# Varying a nanobody against a DUF1801 protein

The target is a DUF1801 domain-containing protein from the Terrabacteria group, possibly a single domain of a longer chain. Its binding site spans several helices and adjoining loops.

Target sequence: MASANKTHATDASVAEFLDGIADPIARDDARHLCAIMGTITGEPATMWGTSIVGFGRRTYRYASGHSGETALIGFSPRTTALALYLTLDFEAETATLAQLGPHRVGKGCLYIKRLAKVDDAALTELVTRSVSAAHALGNS

Starting nanobody: QLQLVESGGGLVQAGGSMRLSCAASGSIDNYVMGWHRQAPGKQRELVAAIGPRGTVYDDSVKGRFTISRDNTKNTVYLQMNSLKVEDTAVYYCARLDTVFTYGVYWGQGTQVTVSS

Structure prediction before any mutation:
């Protein structure tokens, strides 16, 4: 998920955002990821900021006492990859990541260039565990 | 406006079986149809989903529950076998538009109560 300090939910159309992806393979991959995350969360897709597609909502509170809202899970289609914003300890996901296929992990992000190259079951497991973890963080 | 009407819930003994149905007032072709459940004091969670790309099951129900659909009747089913007390919840049917609107339609829910 994008930094809570910089990103908020908007009324912008997810459909228009995805339709604007020029590469048809990347566009179809983004739509497929929407289907996976929507299916697992049971939530509509919502734009967060200008480039993040998010699902669900939770409230969080900073150590300072300020509070914000964030998506349970989301992704951003980038020029060369999909960036998935997951609430996971990637060190604990070693076996599932090994089954997934080509990817790169970053701080809170999983990067996948082509969904056709990865195992849908492994991806679905990662998304499911991330949603569960996010619920545990922001319950209420 | 699409309407989803769940039926088939009720009281059942642990170890028993039950089949839920969800009748849609419009087409379910090419949509993802799902069953979610909410136990008291808990968040709604996915149970099973079926769409053009196949089925998804929560780990807690794999091997016990089966989702299926009949597109000619615009109906989705959840066969629940080997029921446990922890399966007690309100079960909700959902239709997800994963292509154009990315919206979700929910049914009113049907109570499933599993007694020991």

Every structure and outcome here is a computed prediction, untested by experiment. Each trial compares one mutation in the nanobody with the current lead, the best design so far. Numbering is sequential along each chain and follows no antibody scheme.

## Valine 32 to leucine

What does a longer side chain do in CDR1, the first binding loop? Leucine is predicted to bind worse. Valine rests against the target's Thr39, while the leucine variant cannot be placed reliably, leaving the cause uncertain.

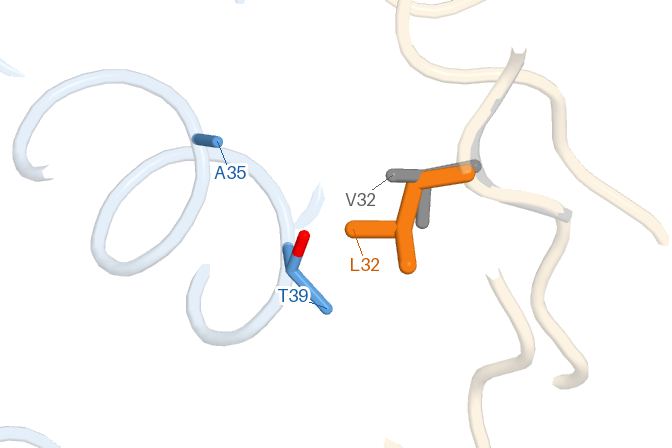
Valine 32 (gray) to leucine (orange), overlaid on the earlier pose, with target Ala35 and Thr39 (blue). These views use one predicted model apiece and draw its polar contacts as dashes; the description keeps to bonds found in a majority of the models.

## Valine 32 to glutamine

How does a polar amide fare here? Glutamine brings a large predicted gain and gives a new current lead. It replaces valine's packing with a hydrogen bond to the target's Thr39, which plausibly explains the advantage.

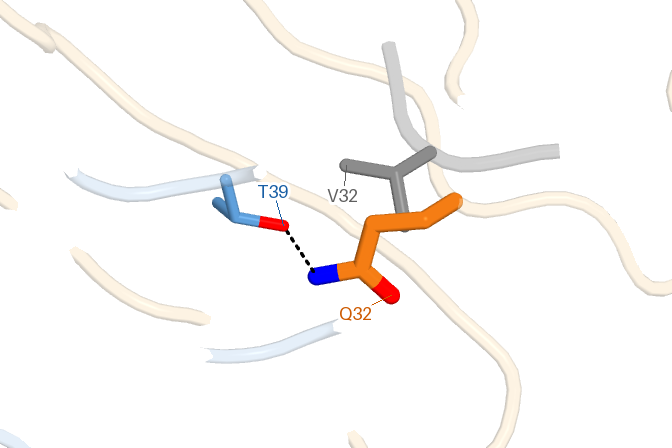
Valine 32 to glutamine, beside target Thr39.

## Phenylalanine 100 to glutamate

What if a ring in CDR3 becomes an acid? Predicted binding is essentially unchanged, and phenylalanine stays. Both side chains only graze the target's Ala15, so their chemistry probably matters little.

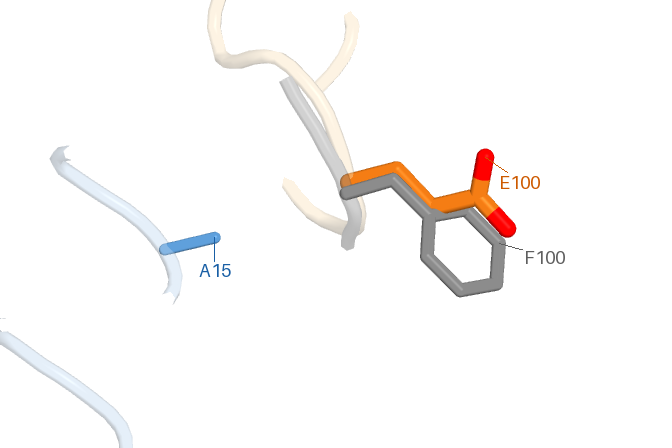
Phenylalanine 100 to glutamate, beside target Ala15.

## Tyrosine 102 to asparagine

And a small amide farther along CDR3? Asparagine causes a large predicted loss. Tyrosine lies against the target's Val14, Ala15, Leu18 and Cys34, and its backbone hydrogen-bonds to that of target Ala45. The variant has no dependable binding position, perhaps because asparagine cannot cover this nonpolar patch.

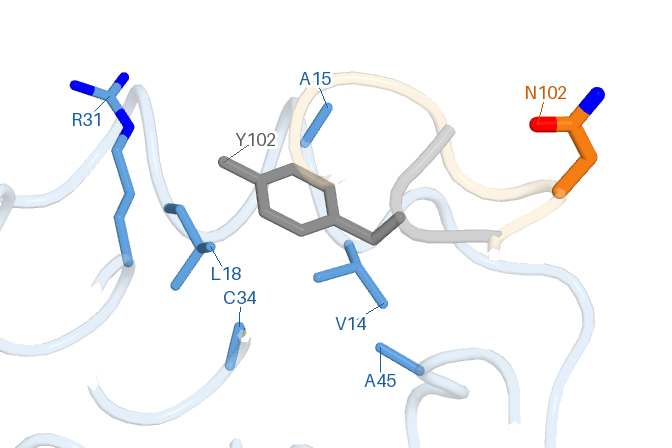
Tyrosine 102 to asparagine, overlaid on the earlier pose near target Val14, Leu18 and Cys34.

## Glutamine 32 to aspartate

Does an acid suit CDR1? Aspartate is predicted to bind far worse. Glutamine hydrogen-bonds to the target's Thr39, whereas the variant's placement is uncertain. Aspartate is shorter, costlier to bury and unable to donate a side-chain hydrogen bond, any of which could contribute.

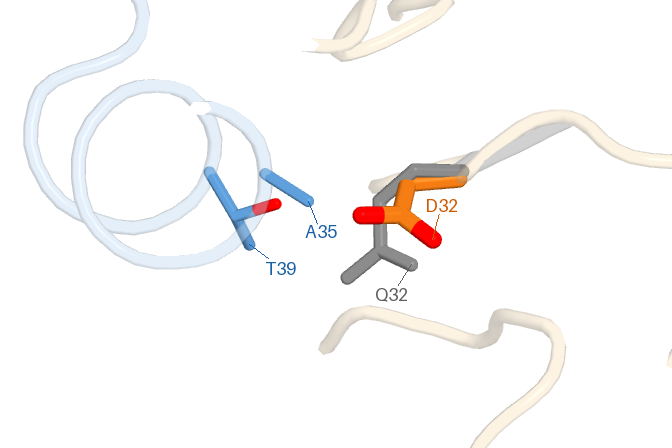
Glutamine 32 to aspartate, overlaid on the earlier pose near target Ala35 and Thr39.

## Glycine 54 to phenylalanine

What happens when CDR2 takes on an aromatic ring? The result is a predicted gain, and the mutation is kept. Glycine makes no lasting contact, but phenylalanine reaches the target's His32, Ala35, Ile36, Thr39 and Thr124, probably burying nonpolar helical surface. Meanwhile, the binder's Gln32 trades its hydrogen bond to target Thr39 for packing.

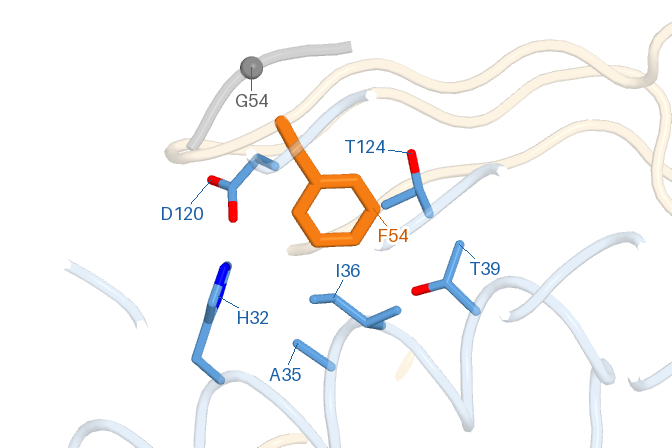
Glycine 54 to phenylalanine, among target His32, Ile36, Thr39 and Thr124.

## Valine 104 to glutamine

How does a longer, polar residue do late in CDR3? Glutamine produces a large predicted loss. Valine sits against Glu43 in a target loop, and the variant finds no convincing arrangement. A compact side chain may fit best, though the contacts cannot establish that.

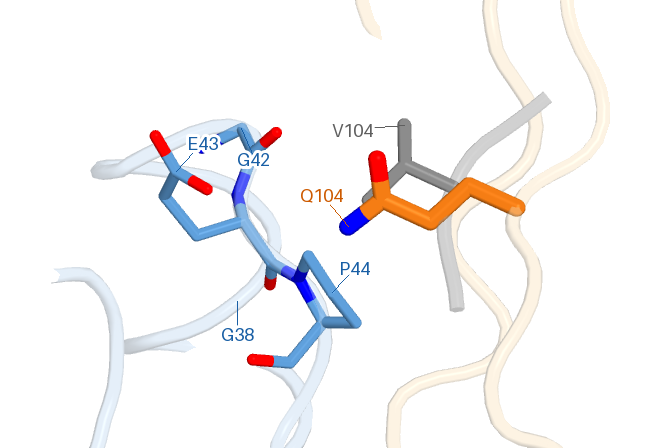
Valine 104 to glutamine, near target Gly42, Glu43 and Pro44.

## Tyrosine 102 to valine

What about a small hydrophobic residue at 102? Valine is predicted to bind far worse. Tyrosine spans the target's Val14, Ala15, Leu18 and Cys34, while this variant cannot be positioned with confidence. Nonpolar character alone seems insufficient.

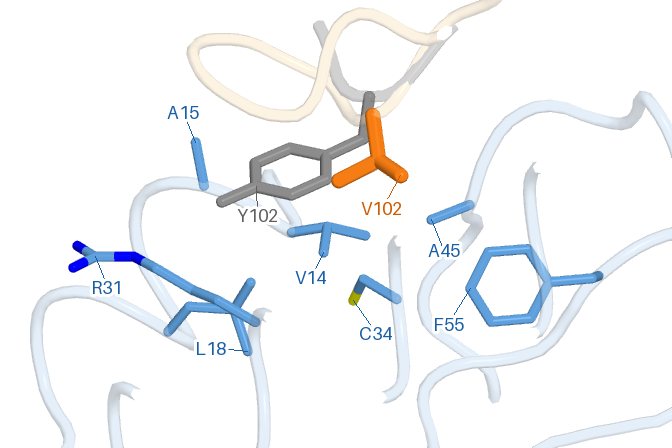
Tyrosine 102 to valine, near target Val14, Leu18, Cys34 and Ala45.

## Arginine 53 to tyrosine

What comes of exchanging a CDR2 charge for a ring? A large predicted loss follows. Arginine forms a salt bridge with the target's Asp28 and leans on its His32. Tyrosine merely brushes that histidine, and the binder's Phe54 loses contact with it. The missing charge pair is a likely cause, and a new contact between binder Tyr102 and target Ala45 does not compensate.

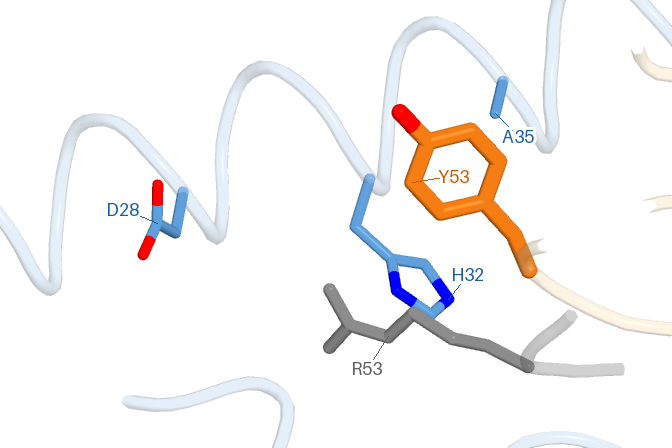
Arginine 53 to tyrosine, with target Asp28, His32 and Ala35.

## Tyrosine 102 to leucine

Does a larger aliphatic residue suit position 102? Leucine is predicted to bind far worse than tyrosine. It keeps only Val14 of the target's nonpolar patch and loses the backbone bond to target Ala45, while binder Phe54 parts from target His32. The broad ring may both cover the patch and position the backbone.

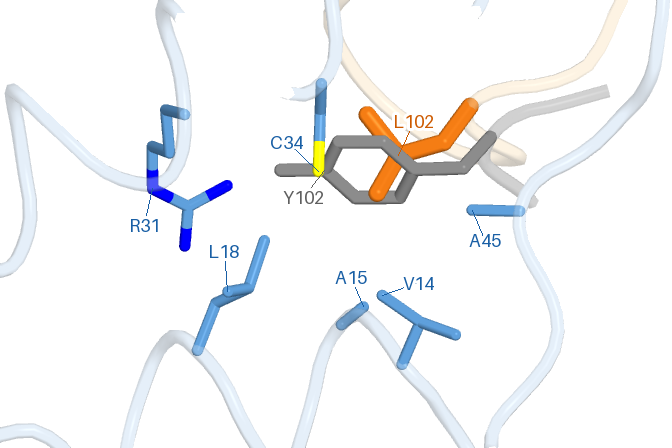
Tyrosine 102 to leucine, with target Val14, Leu18, Cys34 and Ala45.

## Phenylalanine 54 to methionine

How does a flexible chain compare with the CDR2 ring? Methionine gives a predicted loss. It still touches the target's Ile36 and Thr39 but gives up His32, Ala35 and Thr124, suggesting that it is too narrow to cover the same surface.

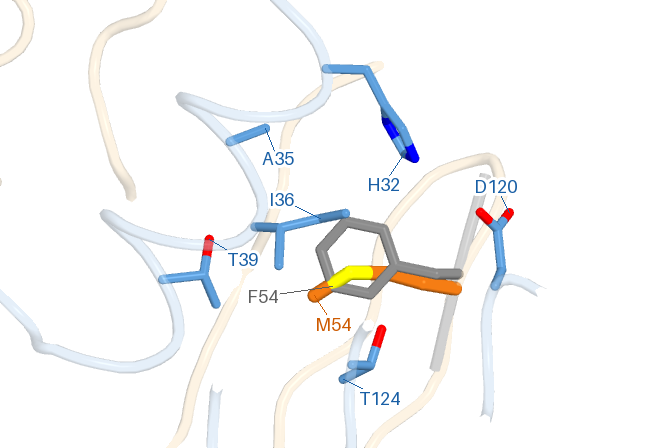
Phenylalanine 54 to methionine, among target His32, Ile36, Thr39 and Thr124.

## Phenylalanine 54 to glutamine

And a polar chain in the same place? With glutamine, the predicted loss is large. It meets the target's Asp120 and hydrogen-bonds to its Thr124, but abandons target His32, Ala35, Ile36 and Thr39. The new bond apparently cannot repay the lost packing.

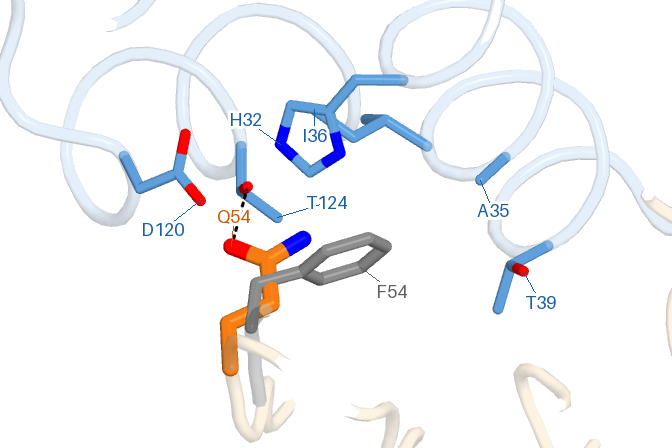
Phenylalanine 54 to glutamine, near target Ile36, Asp120 and Thr124.

## Leucine 96 to glutamine

What does an amide do early in CDR3? Glutamine is predicted to bind worse. Leucine's packing against the target's Ala35 and Gly38 gives way to hydrogen bonds with the target backbone at Cys34 and Ala35. Elsewhere, binder Gln43 loses its bond to target His135, and binder Arg53 and Phe54 leave target His32. Accommodating the amide may shift the interface.

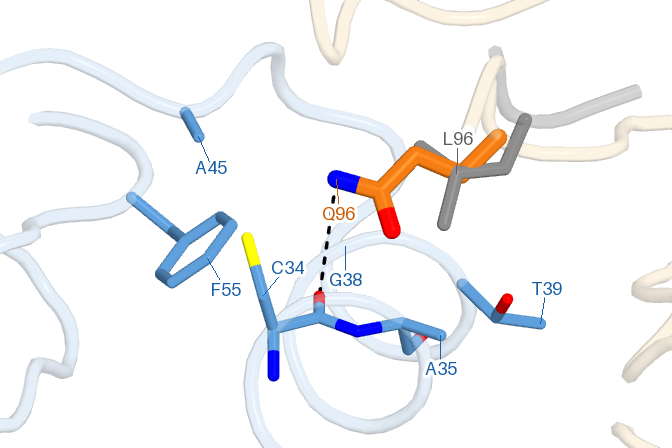
Leucine 96 to glutamine, beside target Cys34, Ala35 and Gly38.

## Glutamine 32 to valine

What if position 32 returns to its starting residue? Valine now delivers a large predicted gain and joins the current lead. Glutamine by this point only rests against the target's Thr39. Valine contacts both that residue and target Ala35, and adds a backbone hydrogen bond to the threonine.

The binder's Phe54 picks up target Asp120 and Ala121, and its Val56 reaches target Thr128. Contacts with target His32 and the bond to target His135 disappear. Phe54 is the only other change since glutamine outranked valine, so the ring appears to alter which residue fits at 32.

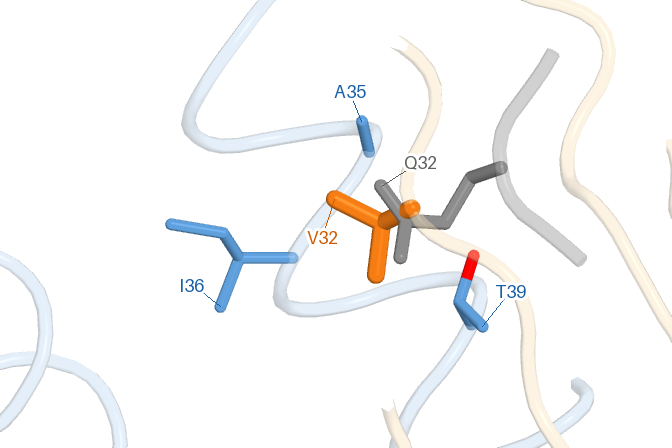
Glutamine 32 to valine, with target Ala35, Ile36 and Thr39.

## Tyrosine 102 to histidine

How does a different ring fare at 102? Histidine leads to a large predicted loss. The nanobody sits differently, and histidine holds no stable contact in place of tyrosine's packing and backbone bond to target Ala45. Its ring may be too small and polar for the patch.

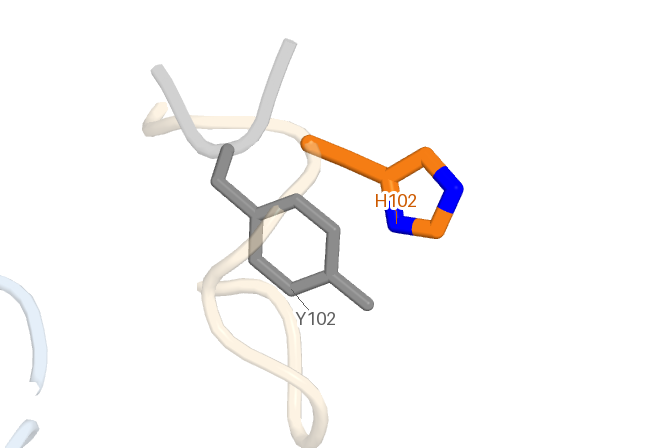
Tyrosine 102 to histidine, with the old binder overlaid on the new pose and no target residue near enough to draw.

## Leucine 96 to alanine

What does trimming position 96 do? Alanine is predicted to bind better and is kept. It preserves leucine's contacts with the target's Ala35 and Gly38, releases Cys34 and adds a backbone hydrogen bond to target Thr39. Binder Thr98 now touches target Cys34, and binder Arg44 bonds to the backbone of target Gly42.

The smaller residue may let the loop settle more snugly. That seems to outweigh binder Tyr102 losing its packing against target Ala45, and binder Lys62 approaching the target's similarly charged Arg129.

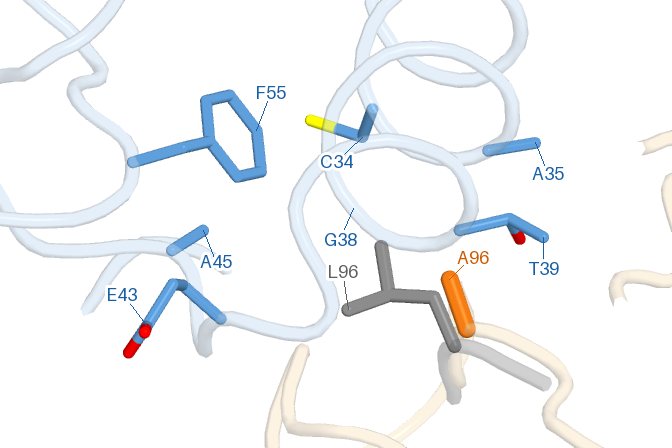
Leucine 96 to alanine, beside target Cys34, Ala35, Gly38 and Thr39.

## What this target wants

The best design carries glycine 54 to phenylalanine and leucine 96 to alanine, with valine back at 32. It is predicted to bind far better than the start, and its interface is modelled with confidence.

Final sequence: QLQLVESGGGLVQAGGSMRLSCAASGSIDNYVMGWHRQAPGKQRELVAAIGPRFTVYDDSVKGRFTISRDNTKNTVYLQMNSLKVEDTAVYYCARADTVFTYGVYWGQGTQVTVSS

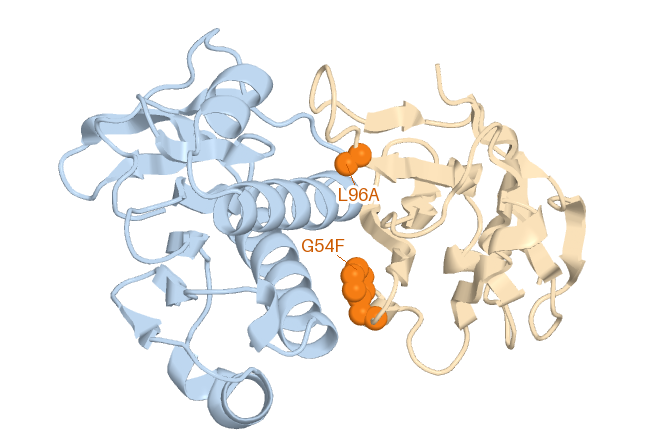
The final complex, with the target pale blue, the binder pale orange and side chains that differ from the start as orange spheres.

The predictions favor broad aromatic rings at binder positions 102 and 54. Tyr102 covers the target's Val14, Ala15, Leu18 and Cys34, and every replacement tried brings a large predicted loss. Phe54 bridges the helices bearing target Ile36 and Thr124, outranking glycine, methionine and glutamine.

Along the target stretch from Ala35 to Glu43, they favor compact nonpolar residues: the binder's Ala96, Val104 and, once Phe54 is present, Val32. Arginine is preferred to tyrosine at binder position 53, where it ends up paired with target Asp120, while position 100 tolerates either a ring or an acid.

The predictions argue against leucine or aspartate at binder position 32, and against glutamine at 54, 96 or 104, even where it offers new hydrogen bonds.